Scientist: What is the starting design, and how does it sit on its target?

Colleague: The target is a TIGR03085 family metal-binding protein from Nocardioides: MTSRPGPAPFVRRERAALCDLLLEVGPDAPTLCSGWTARDLLAHLLVREREPWMAAGVVVSRLTGLTETAMGRSAHRSFDEEVARFRSPGPLVRPARLDAVANTVELVVHHEDVRRAAASWTPRALPADDRDVVWRAASRMGRVLARPARGGLVAARTDTGERHVLRSGPDPVLVSGDPVEVTLFLFGRPACDVTLDGSPTALDTLDRDAFGF

The starting design is a 93-residue minibinder: DDFFFEDLTLEEFIKEFKKAQKFYNKFYPDLLDEDLDESDYKILYNGMKKSFKKKNIKLTLKEASLVFFTYMSYVFSGSFDFDDLFDFFDFLD

Here is the predicted structure of the unmutated complex.
Amino acid sequence: MTSRPGPAPFVRRERAALCDLLLEVGPDAPTLCSGWTARDLLAHLLVREREPWMAAGVVVSRLTGLTETAMGRSAHRSFDEEVARFRSPGPLVRPARLDAVANTVELVVHHEDVRRAAASWTPRALPADDRDVVWRAASRMGRVLARPARGGLVAARTDTGERHVLRSGPDPVLVSGDPVEVTLFLFGRPACDVTLDGSPTALDTLDRDAFGF
Amino acid sequence: DDFFFEDLTLEEFIKEFKKAQKFYNKFYPDLLDEDLDESDYKILYNGMKKSFKKKNIKLTLKEASLVFFTYMSYVFSGSFDFDDLFDFFDFLD
Repeated sequence: MTSRPGPAPFVRRERAALCDLLLEVGPDAPTLCSGWTARDLLAHLLVREREPWMAAGVVVSRLTGLTETAMGRSAHRSFDEEVARFRSPGPLVRPARLDAVANTVELVVHHEDVRRAAASWTPRALPADDRDVVWRAASRMGRVLARPARGGLVAARTDTGERHVLRSGPDPVLVSGDPVEVTLFLFGRPACDVTLDGSPTALDTLDRDAFGF
Repeated sequence: DDFFFEDLTLEEFIKEFKKAQKFYNKFYPDLLDEDLDESDYKILYNGMKKSFKKKNIKLTLKEASLVFFTYMSYVFSGSFDFDDLFDFFDFLD
């Protein structure tokens, strides 16, 4: 068995590419994240790696003020300065393994959220090794986020034919596409080039699980 | 009873982080299933300590556990929706 490439080099390249794209499109560019400009998306990415206690703020009232201060501080830097800050992993993902776990899917999805908000776009042609990295990460995330309840979901990558059962169950939906496209589908992005096979009832049930799929 | 985050030793940090990780893995098995080595822990510890030192805020051990659980959920769940985790934290209380 040959060794598989780790995800860390891919995440570094994807981070750099997203930064380059953000500089190209500018802070007011739309993204596919509803209500978010490129500036809003970048603020989200920075907060994730530096100030994760936003989620704890509801249950730990002392942390609520930290969230508000972090957002206010972002308003004081230029967009280009904020992109420069994001170009290096923040302190909470500085270990390469943590960066890879946290960011393989996150950066792919948000890179495409910026790319596909343009008037026209085409799917990226990732090298085979990078498609493998994306596929493995998306498969773990899909399995973890998929509800173990009703209906089956199977993902298939069209470049290799590999399949992965994301949810066991009767009447499965098969989602087929390039690893990036399947990833976008699993995280609820309608701008993805996938084929769905399943009964009408199964497809309706999948749509009602709107939390990324 | 409460403490500044920066007063945790590295050893105390690793102990509490692993406790939160074990609890996190009840809900998100396989996302963080590989052990970090001491070098990784030291880098993470120093990053969190620096961030909290700037905030000058004291935490109880329960609140520190919530910070670690929140970090793991945010970092390892990808596109993270913290609303579901708030229901979990509220249930724990």

All structures and outcomes here are computed predictions, and none comes from an assay. The binder's third helix lies across a largely hydrophobic patch that includes the target's Pro52, Trp53, Val59 and Val60. Its second helix reaches the target's Trp53, Leu92 and Pro95, while its loops meet the target's Arg62, Arg97 and Val144. Each mutant is compared with the incumbent, the best design so far.

Scientist: The binder's Glu63 rests against the target's Val60 and forms a salt bridge with Arg62. What does Glu63Tyr do?

Colleague: It is strongly disfavored by the calculation. No reliable binding arrangement emerges, so there are no contacts to interpret. Replacing the negative charge beside an arginine with a bulky ring is a plausible cause.

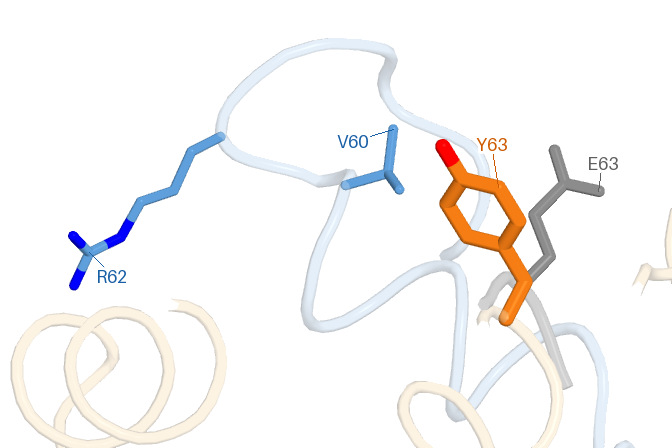
Glu63Tyr beside the target's Val60 and Arg62, with the old side chain gray, the new one orange and target residues blue. Here and below, any dashes link polar atoms that lie close in one sampled model; only those that persist from model to model count as bonds in the text.

Scientist: And Leu36Phe, where the loop leucine touches the target's Leu98?

Colleague: The calculation favors it, and this mutant becomes the incumbent. Phe36 makes no consistent target contact, so any benefit is probably indirect. The binder's Lys55 no longer sits near the target's like-charged Arg73, which may help.

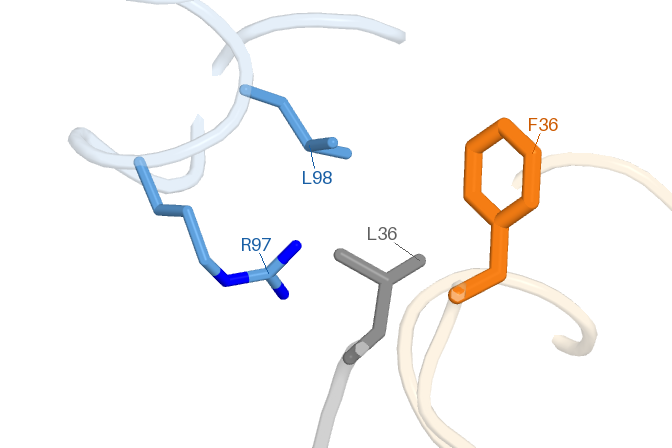
Leu36Phe with the target's Arg97 and Leu98.

Scientist: With Phe36 in place, the binder's Tyr71 lies against the target's Pro52, Trp53 and Leu92. How does Tyr71Leu fare?

Colleague: It is heavily disfavored. Of those partners, leucine keeps only Pro52, and the binder's Tyr74 loses a backbone hydrogen bond to the target's Arg48. A shorter, branched side chain apparently cannot span this surface.

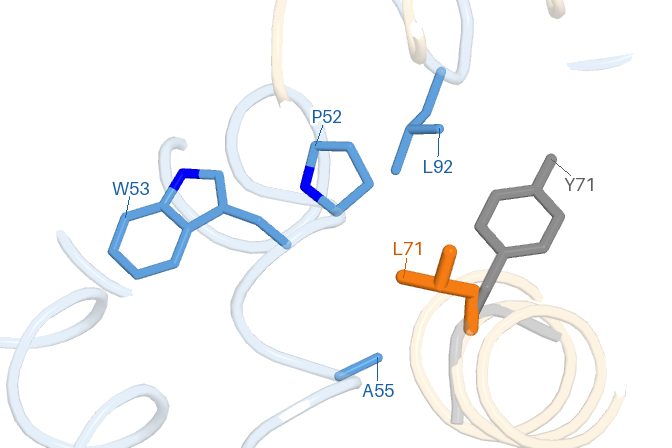
Tyr71Leu with the target's Pro52, Trp53, Ala55 and Leu92.

Scientist: What about Tyr71Phe at that same position?

Colleague: That is disfavored too, though less severely. The ring retains the target's Pro52 and Trp53 but misses Leu92. Together, these mutants suggest that the ring supplies packing and the hydroxyl extends its reach.

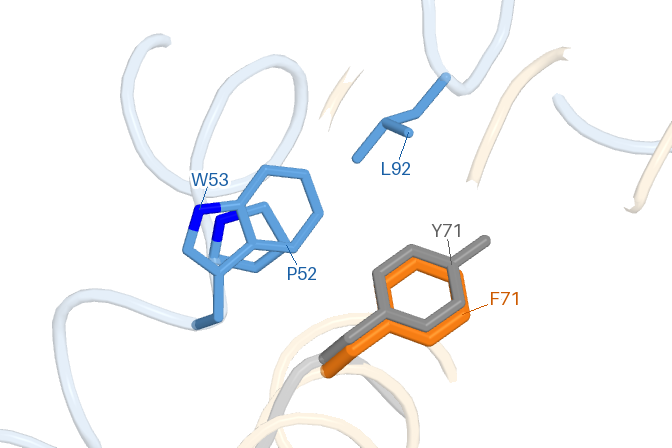
Tyr71Phe with the target's Pro52, Trp53 and Leu92.

Scientist: The binder's Glu34 leans on the target's Arg97 and pairs with its charge. What happens with Glu34Thr?

Colleague: The calculation disfavors it by a wide margin. Threonine only grazes Arg97, and the binder's Tyr71 loses the target's Trp53. Being short and neutral, threonine cannot replace the salt bridge, which likely contributes to the drop.

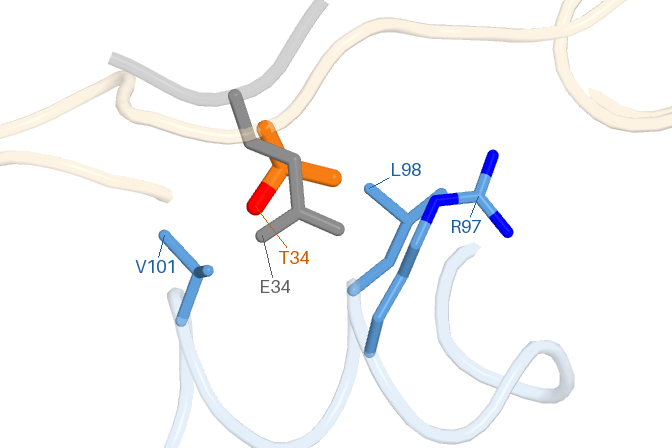
Glu34Thr with the target's Arg97, Leu98 and Val101.

Scientist: The binder's Leu66 covers the target's Ala56, Val59 and Val60. How is Leu66Arg judged?

Colleague: It is disfavored. Arginine holds only Val59 of that group, the binder shifts, and its Asp2 and Glu34 lose their salt bridges to the target's Arg62 and Arg97. A charged tip probably suits this nonpolar patch poorly.

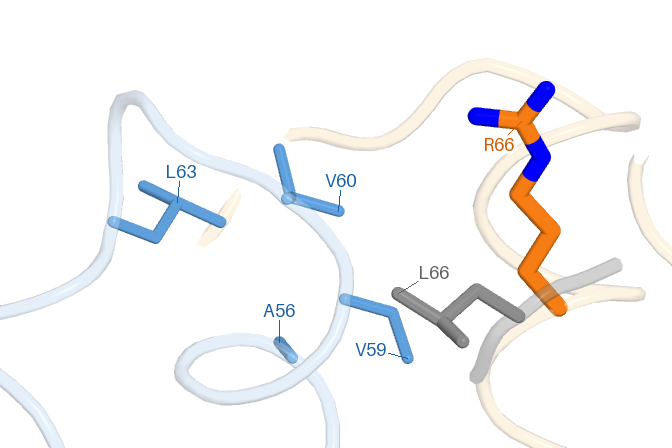
Leu66Arg with the target's Ala56, Val59, Val60 and Leu63.

Scientist: In the incumbent, Glu63 touches the target's Val60 and Arg62 and retains its salt bridge. What about Glu63Gln?

Colleague: This mutant is sharply disfavored, and Gln63 has no lasting target contact. Glutamine is nearly the same size as glutamate, so the missing charge is the likeliest reason, which also fits the tyrosine result.

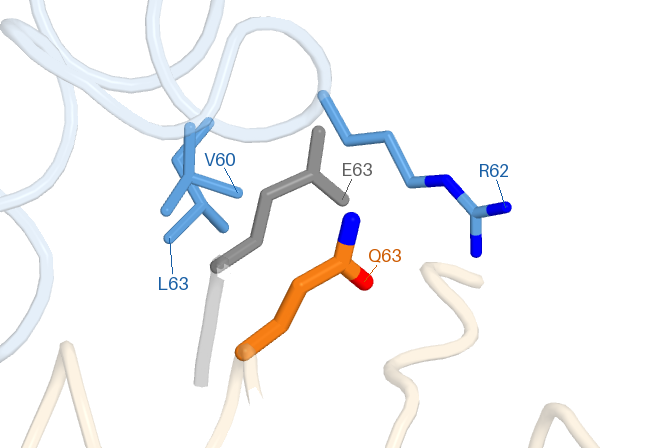
Glu63Gln with the target's Val60, Arg62 and Leu63.

Scientist: The binder's Phe52 now sits against the target's Leu66. Where does Phe52Leu come out?

Colleague: On the disfavored side. Leucine merely brushes the target's Leu63 and Leu66, and the binder's Thr70 loses the target's Trp53. The larger ring seems to fill this hydrophobic space better.

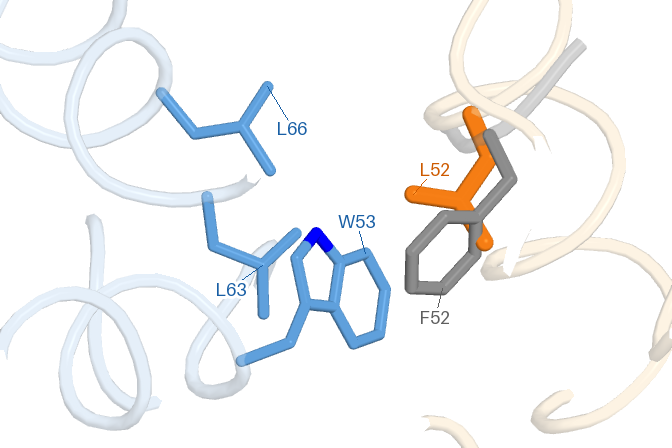
Phe52Leu with the target's Trp53, Leu63 and Leu66.

Scientist: The binder's Pro29, in a loop, hardly reaches the target's Val144. What does Pro29Leu bring?

Colleague: A result strongly disfavored by the calculation. Leucine gains contact with the target's Arg143, but the binder moves, losing its Leu31 contact with the target's Met141 and the salt bridges from Asp2 and Glu34. Proline's restricted backbone may hold this loop in shape.

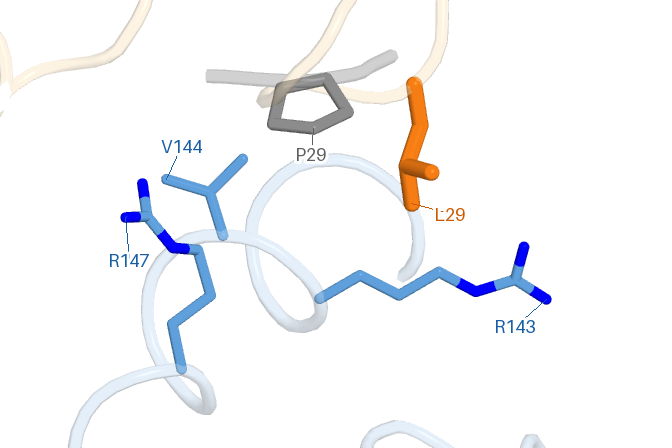
Pro29Leu with the target's Arg143, Val144 and Arg147.

Scientist: Gly47, in the binder's second helix, just skims the target's Trp53. How about Gly47Trp?

Colleague: The calculation disfavors it. Tryptophan reaches the target's Glu49, Arg50, Pro52, Pro91 and Leu92, yet the binder is displaced. Its Met48 loses the target's Trp53, and its Ser51 loses a hydrogen bond to the target's Glu51. The ring may be too large to fit without disturbing its neighbors.

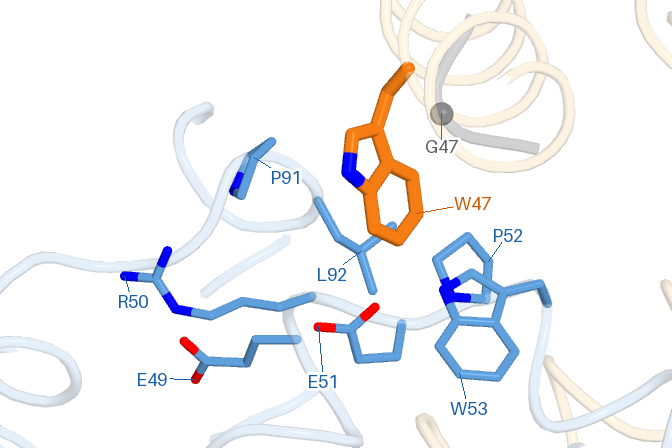
Gly47Trp with the target's Glu49, Arg50, Pro52, Trp53, Pro91 and Leu92.

Scientist: The binder's Thr60 makes only glancing contact with the target's Arg62. What is the verdict on Thr60Tyr?

Colleague: It is heavily disfavored, and the complex cannot be modelled with confidence. Threonine might help cap the start of the third helix, but the contacts do not establish a cause.

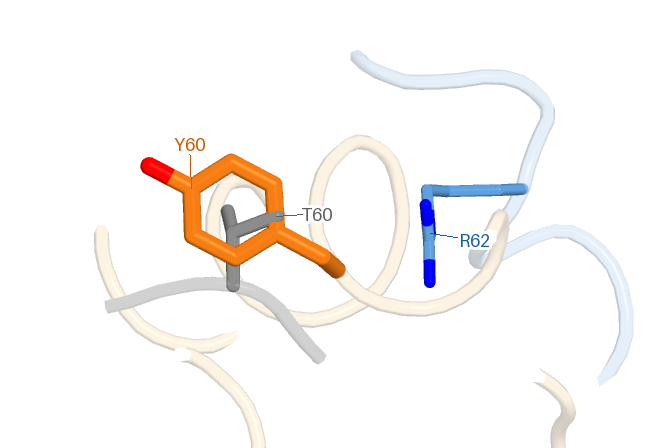
Thr60Tyr laid onto the incumbent's pose, beside the target's Arg62.

Scientist: The binder's Asp2 also forms a salt bridge with the target's Arg62. What follows from Asp2Asn?

Colleague: The substitution is disfavored. Asn2 has no stable partner on the target, and the binder's Phe27 loses its backbone hydrogen bond to the target's Arg147. Since the side chain's shape changes little, charge again appears to matter.

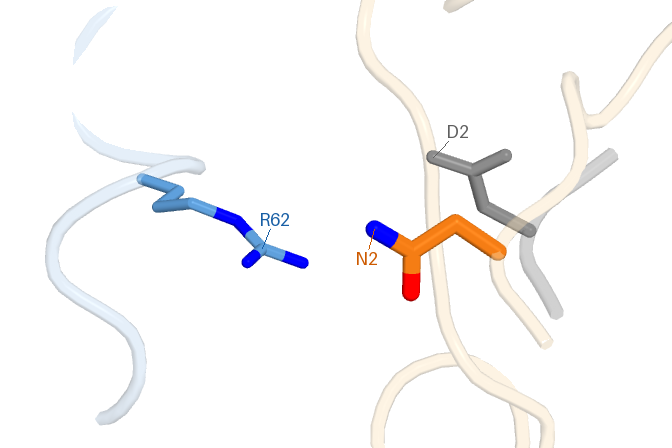
Asp2Asn beside the target's Arg62.

Scientist: Take that Phe27, in the binder's first helix, with its backbone bond to the target's Arg147. How does Phe27Glu do?

Colleague: It is strongly disfavored. The backbone bond survives, but no salt bridge appears, and the binder's Thr70 and Tyr71 both lose the target's Trp53. The ring may support the binder's own fold, though that is an inference.

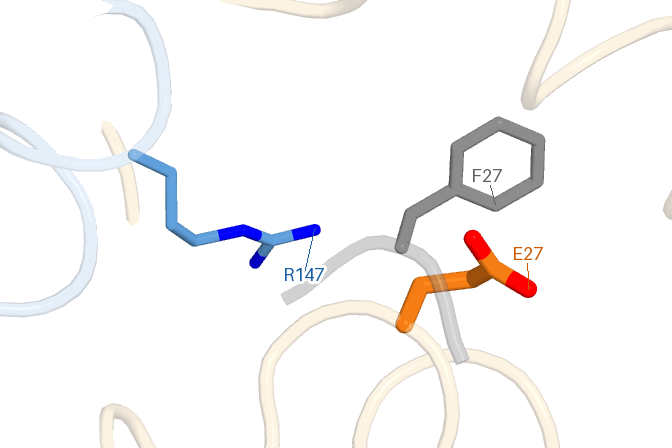
Phe27Glu beside the target's Arg147.

Scientist: The binder's Val75 touches the target's Pro52 and Ala102, with a backbone hydrogen bond to Arg48. What about Val75Met?

Colleague: The calculation disfavors this one. Methionine keeps the hydrogen bond and Ala102 but trades Pro52 for packing against Arg48, while the binder's Tyr71 loses the target's Trp53. Compact valine probably fits this spot better.

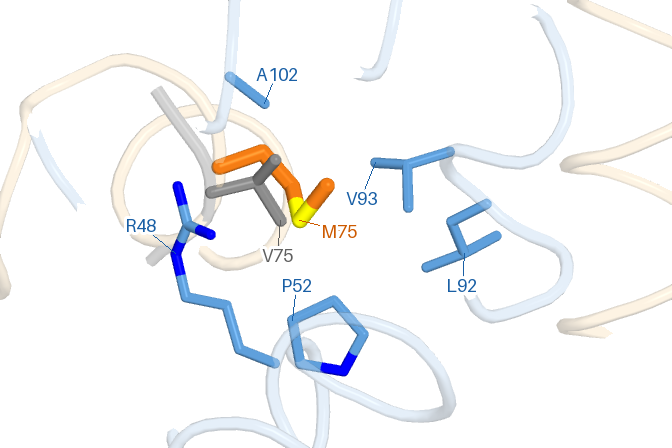
Val75Met with the target's Arg48, Pro52, Leu92, Val93 and Ala102.

Scientist: Back at the binder's Pro29, with its faint contact to the target's Val144, how does Pro29Gln compare?

Colleague: It is disfavored, although less than the leucine mutant. Glutamine lies against the target's Arg143 and hydrogen-bonds to it, but the binder's Tyr71 loses the target's Trp53. Both replacements gain a contact and still fall behind, consistent with proline shaping the loop.

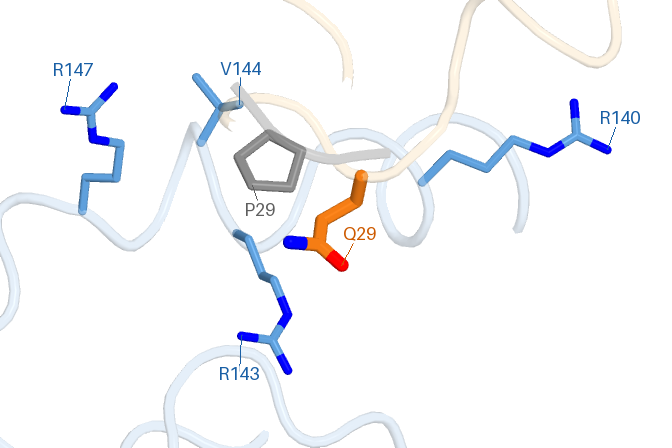
Pro29Gln with the target's Arg140, Arg143, Val144 and Arg147.

Scientist: In the binder's fourth helix, Phe86 meets the target's Val59. What does Phe86Val change?

Colleague: The calculation is essentially indifferent, so the incumbent stays. Valine scarcely reaches Val59. That contact may be dispensable because other binder residues, including Leu66, also cover it.

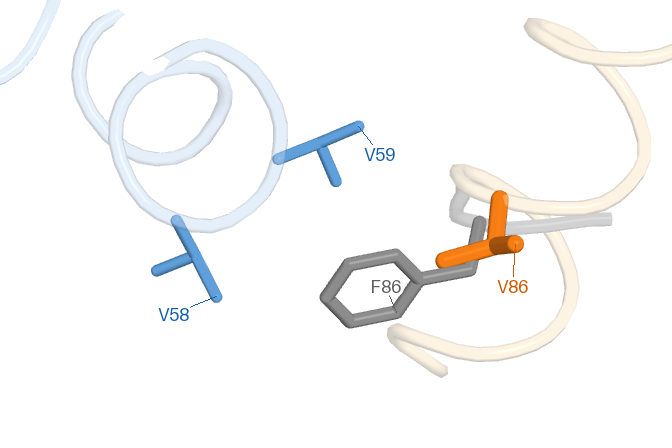
Phe86Val with the target's Val58 and Val59.

Scientist: And Gly47Gln, where the binder's glycine lightly touches the target's Trp53?

Colleague: It is favored by the calculation and becomes the incumbent, carrying Phe36 with it. Gln47 nestles against the target's Trp53, Pro91 and Leu92. Slimmer and more flexible than tryptophan, it seems to fill the gap without displacing the binder, and it may also steady the helix.

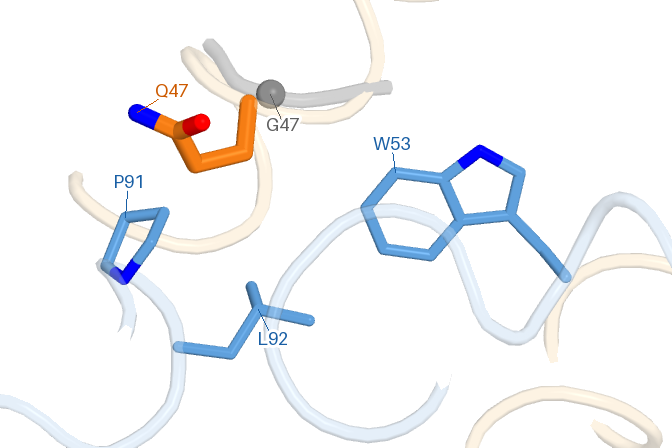
Gly47Gln with the target's Trp53, Pro91 and Leu92.

Scientist: In that design, the binder's Ile57 rests on the target's Leu66. How does Ile57Gln turn out?

Colleague: It is severely disfavored, with no dependable placement on the target. A polar amide may be a poor substitute at this hydrophobic contact, though the prediction offers no details to confirm that.

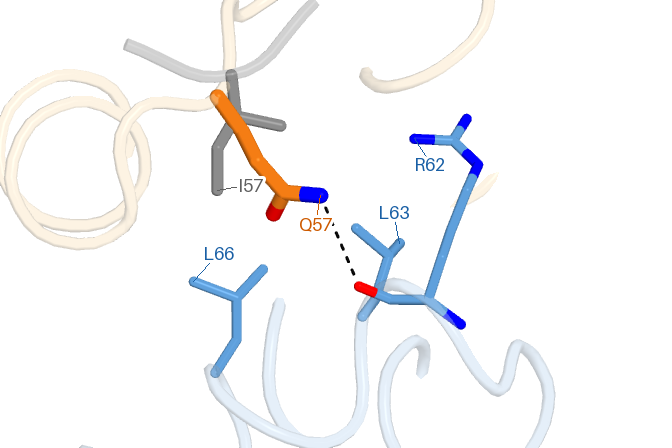
Ile57Gln with the target's Arg62, Leu63 and Leu66.

Scientist: Which design is best overall?

Colleague: The one combining Leu36Phe and Gly47Gln, which is strongly favored over the start and has a confidently predicted interface: DDFFFEDLTLEEFIKEFKKAQKFYNKFYPDLLDEDFDESDYKILYNQMKKSFKKKNIKLTLKEASLVFFTYMSYVFSGSFDFDDLFDFFDFLD

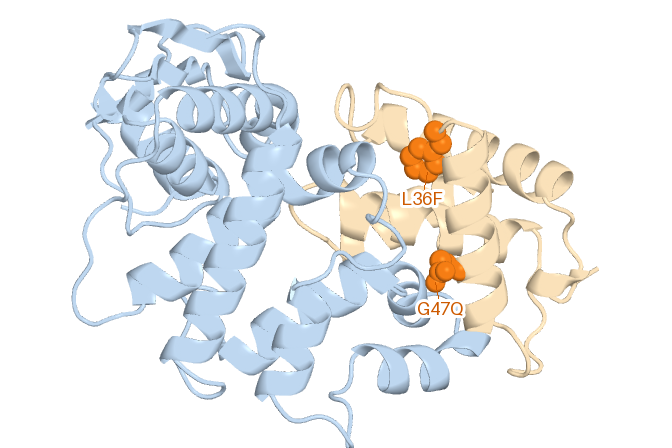
The final complex, with the target pale blue, the binder pale orange and the side chains that differ from the start as orange spheres.

Scientist: So what does this target want from a binder?

Colleague: The predictions favor close, well-sized packing around the target's Pro52, Trp53 and Leu92, supplied by tyrosine at binder position 71, compact valine at 75 and glutamine at 47. They favor hydrophobic side chains along the neighboring surface, with the binder's Leu66 on the target's Val59 and Val60, and its Phe52 and Ile57 by the target's Leu63 and Leu66.

Acidic side chains are preferred facing the target's arginines, especially the binder's Glu63, supported by Asp2, at Arg62. The binder's Glu34 is also preferred over threonine, although its Asp37 and Asp40 pair with the target's Arg97 in the final model. Binder residues Phe27, Pro29, Phe36 and Thr60 appear to help indirectly, while position 86 tolerates valine.

The predictions argue against neutralizing those acids, putting charged or polar groups on the hydrophobic patch, shrinking the aromatics at 52 and 71, and adding bulk that gains local contacts while pushing the rest of the binder out of place.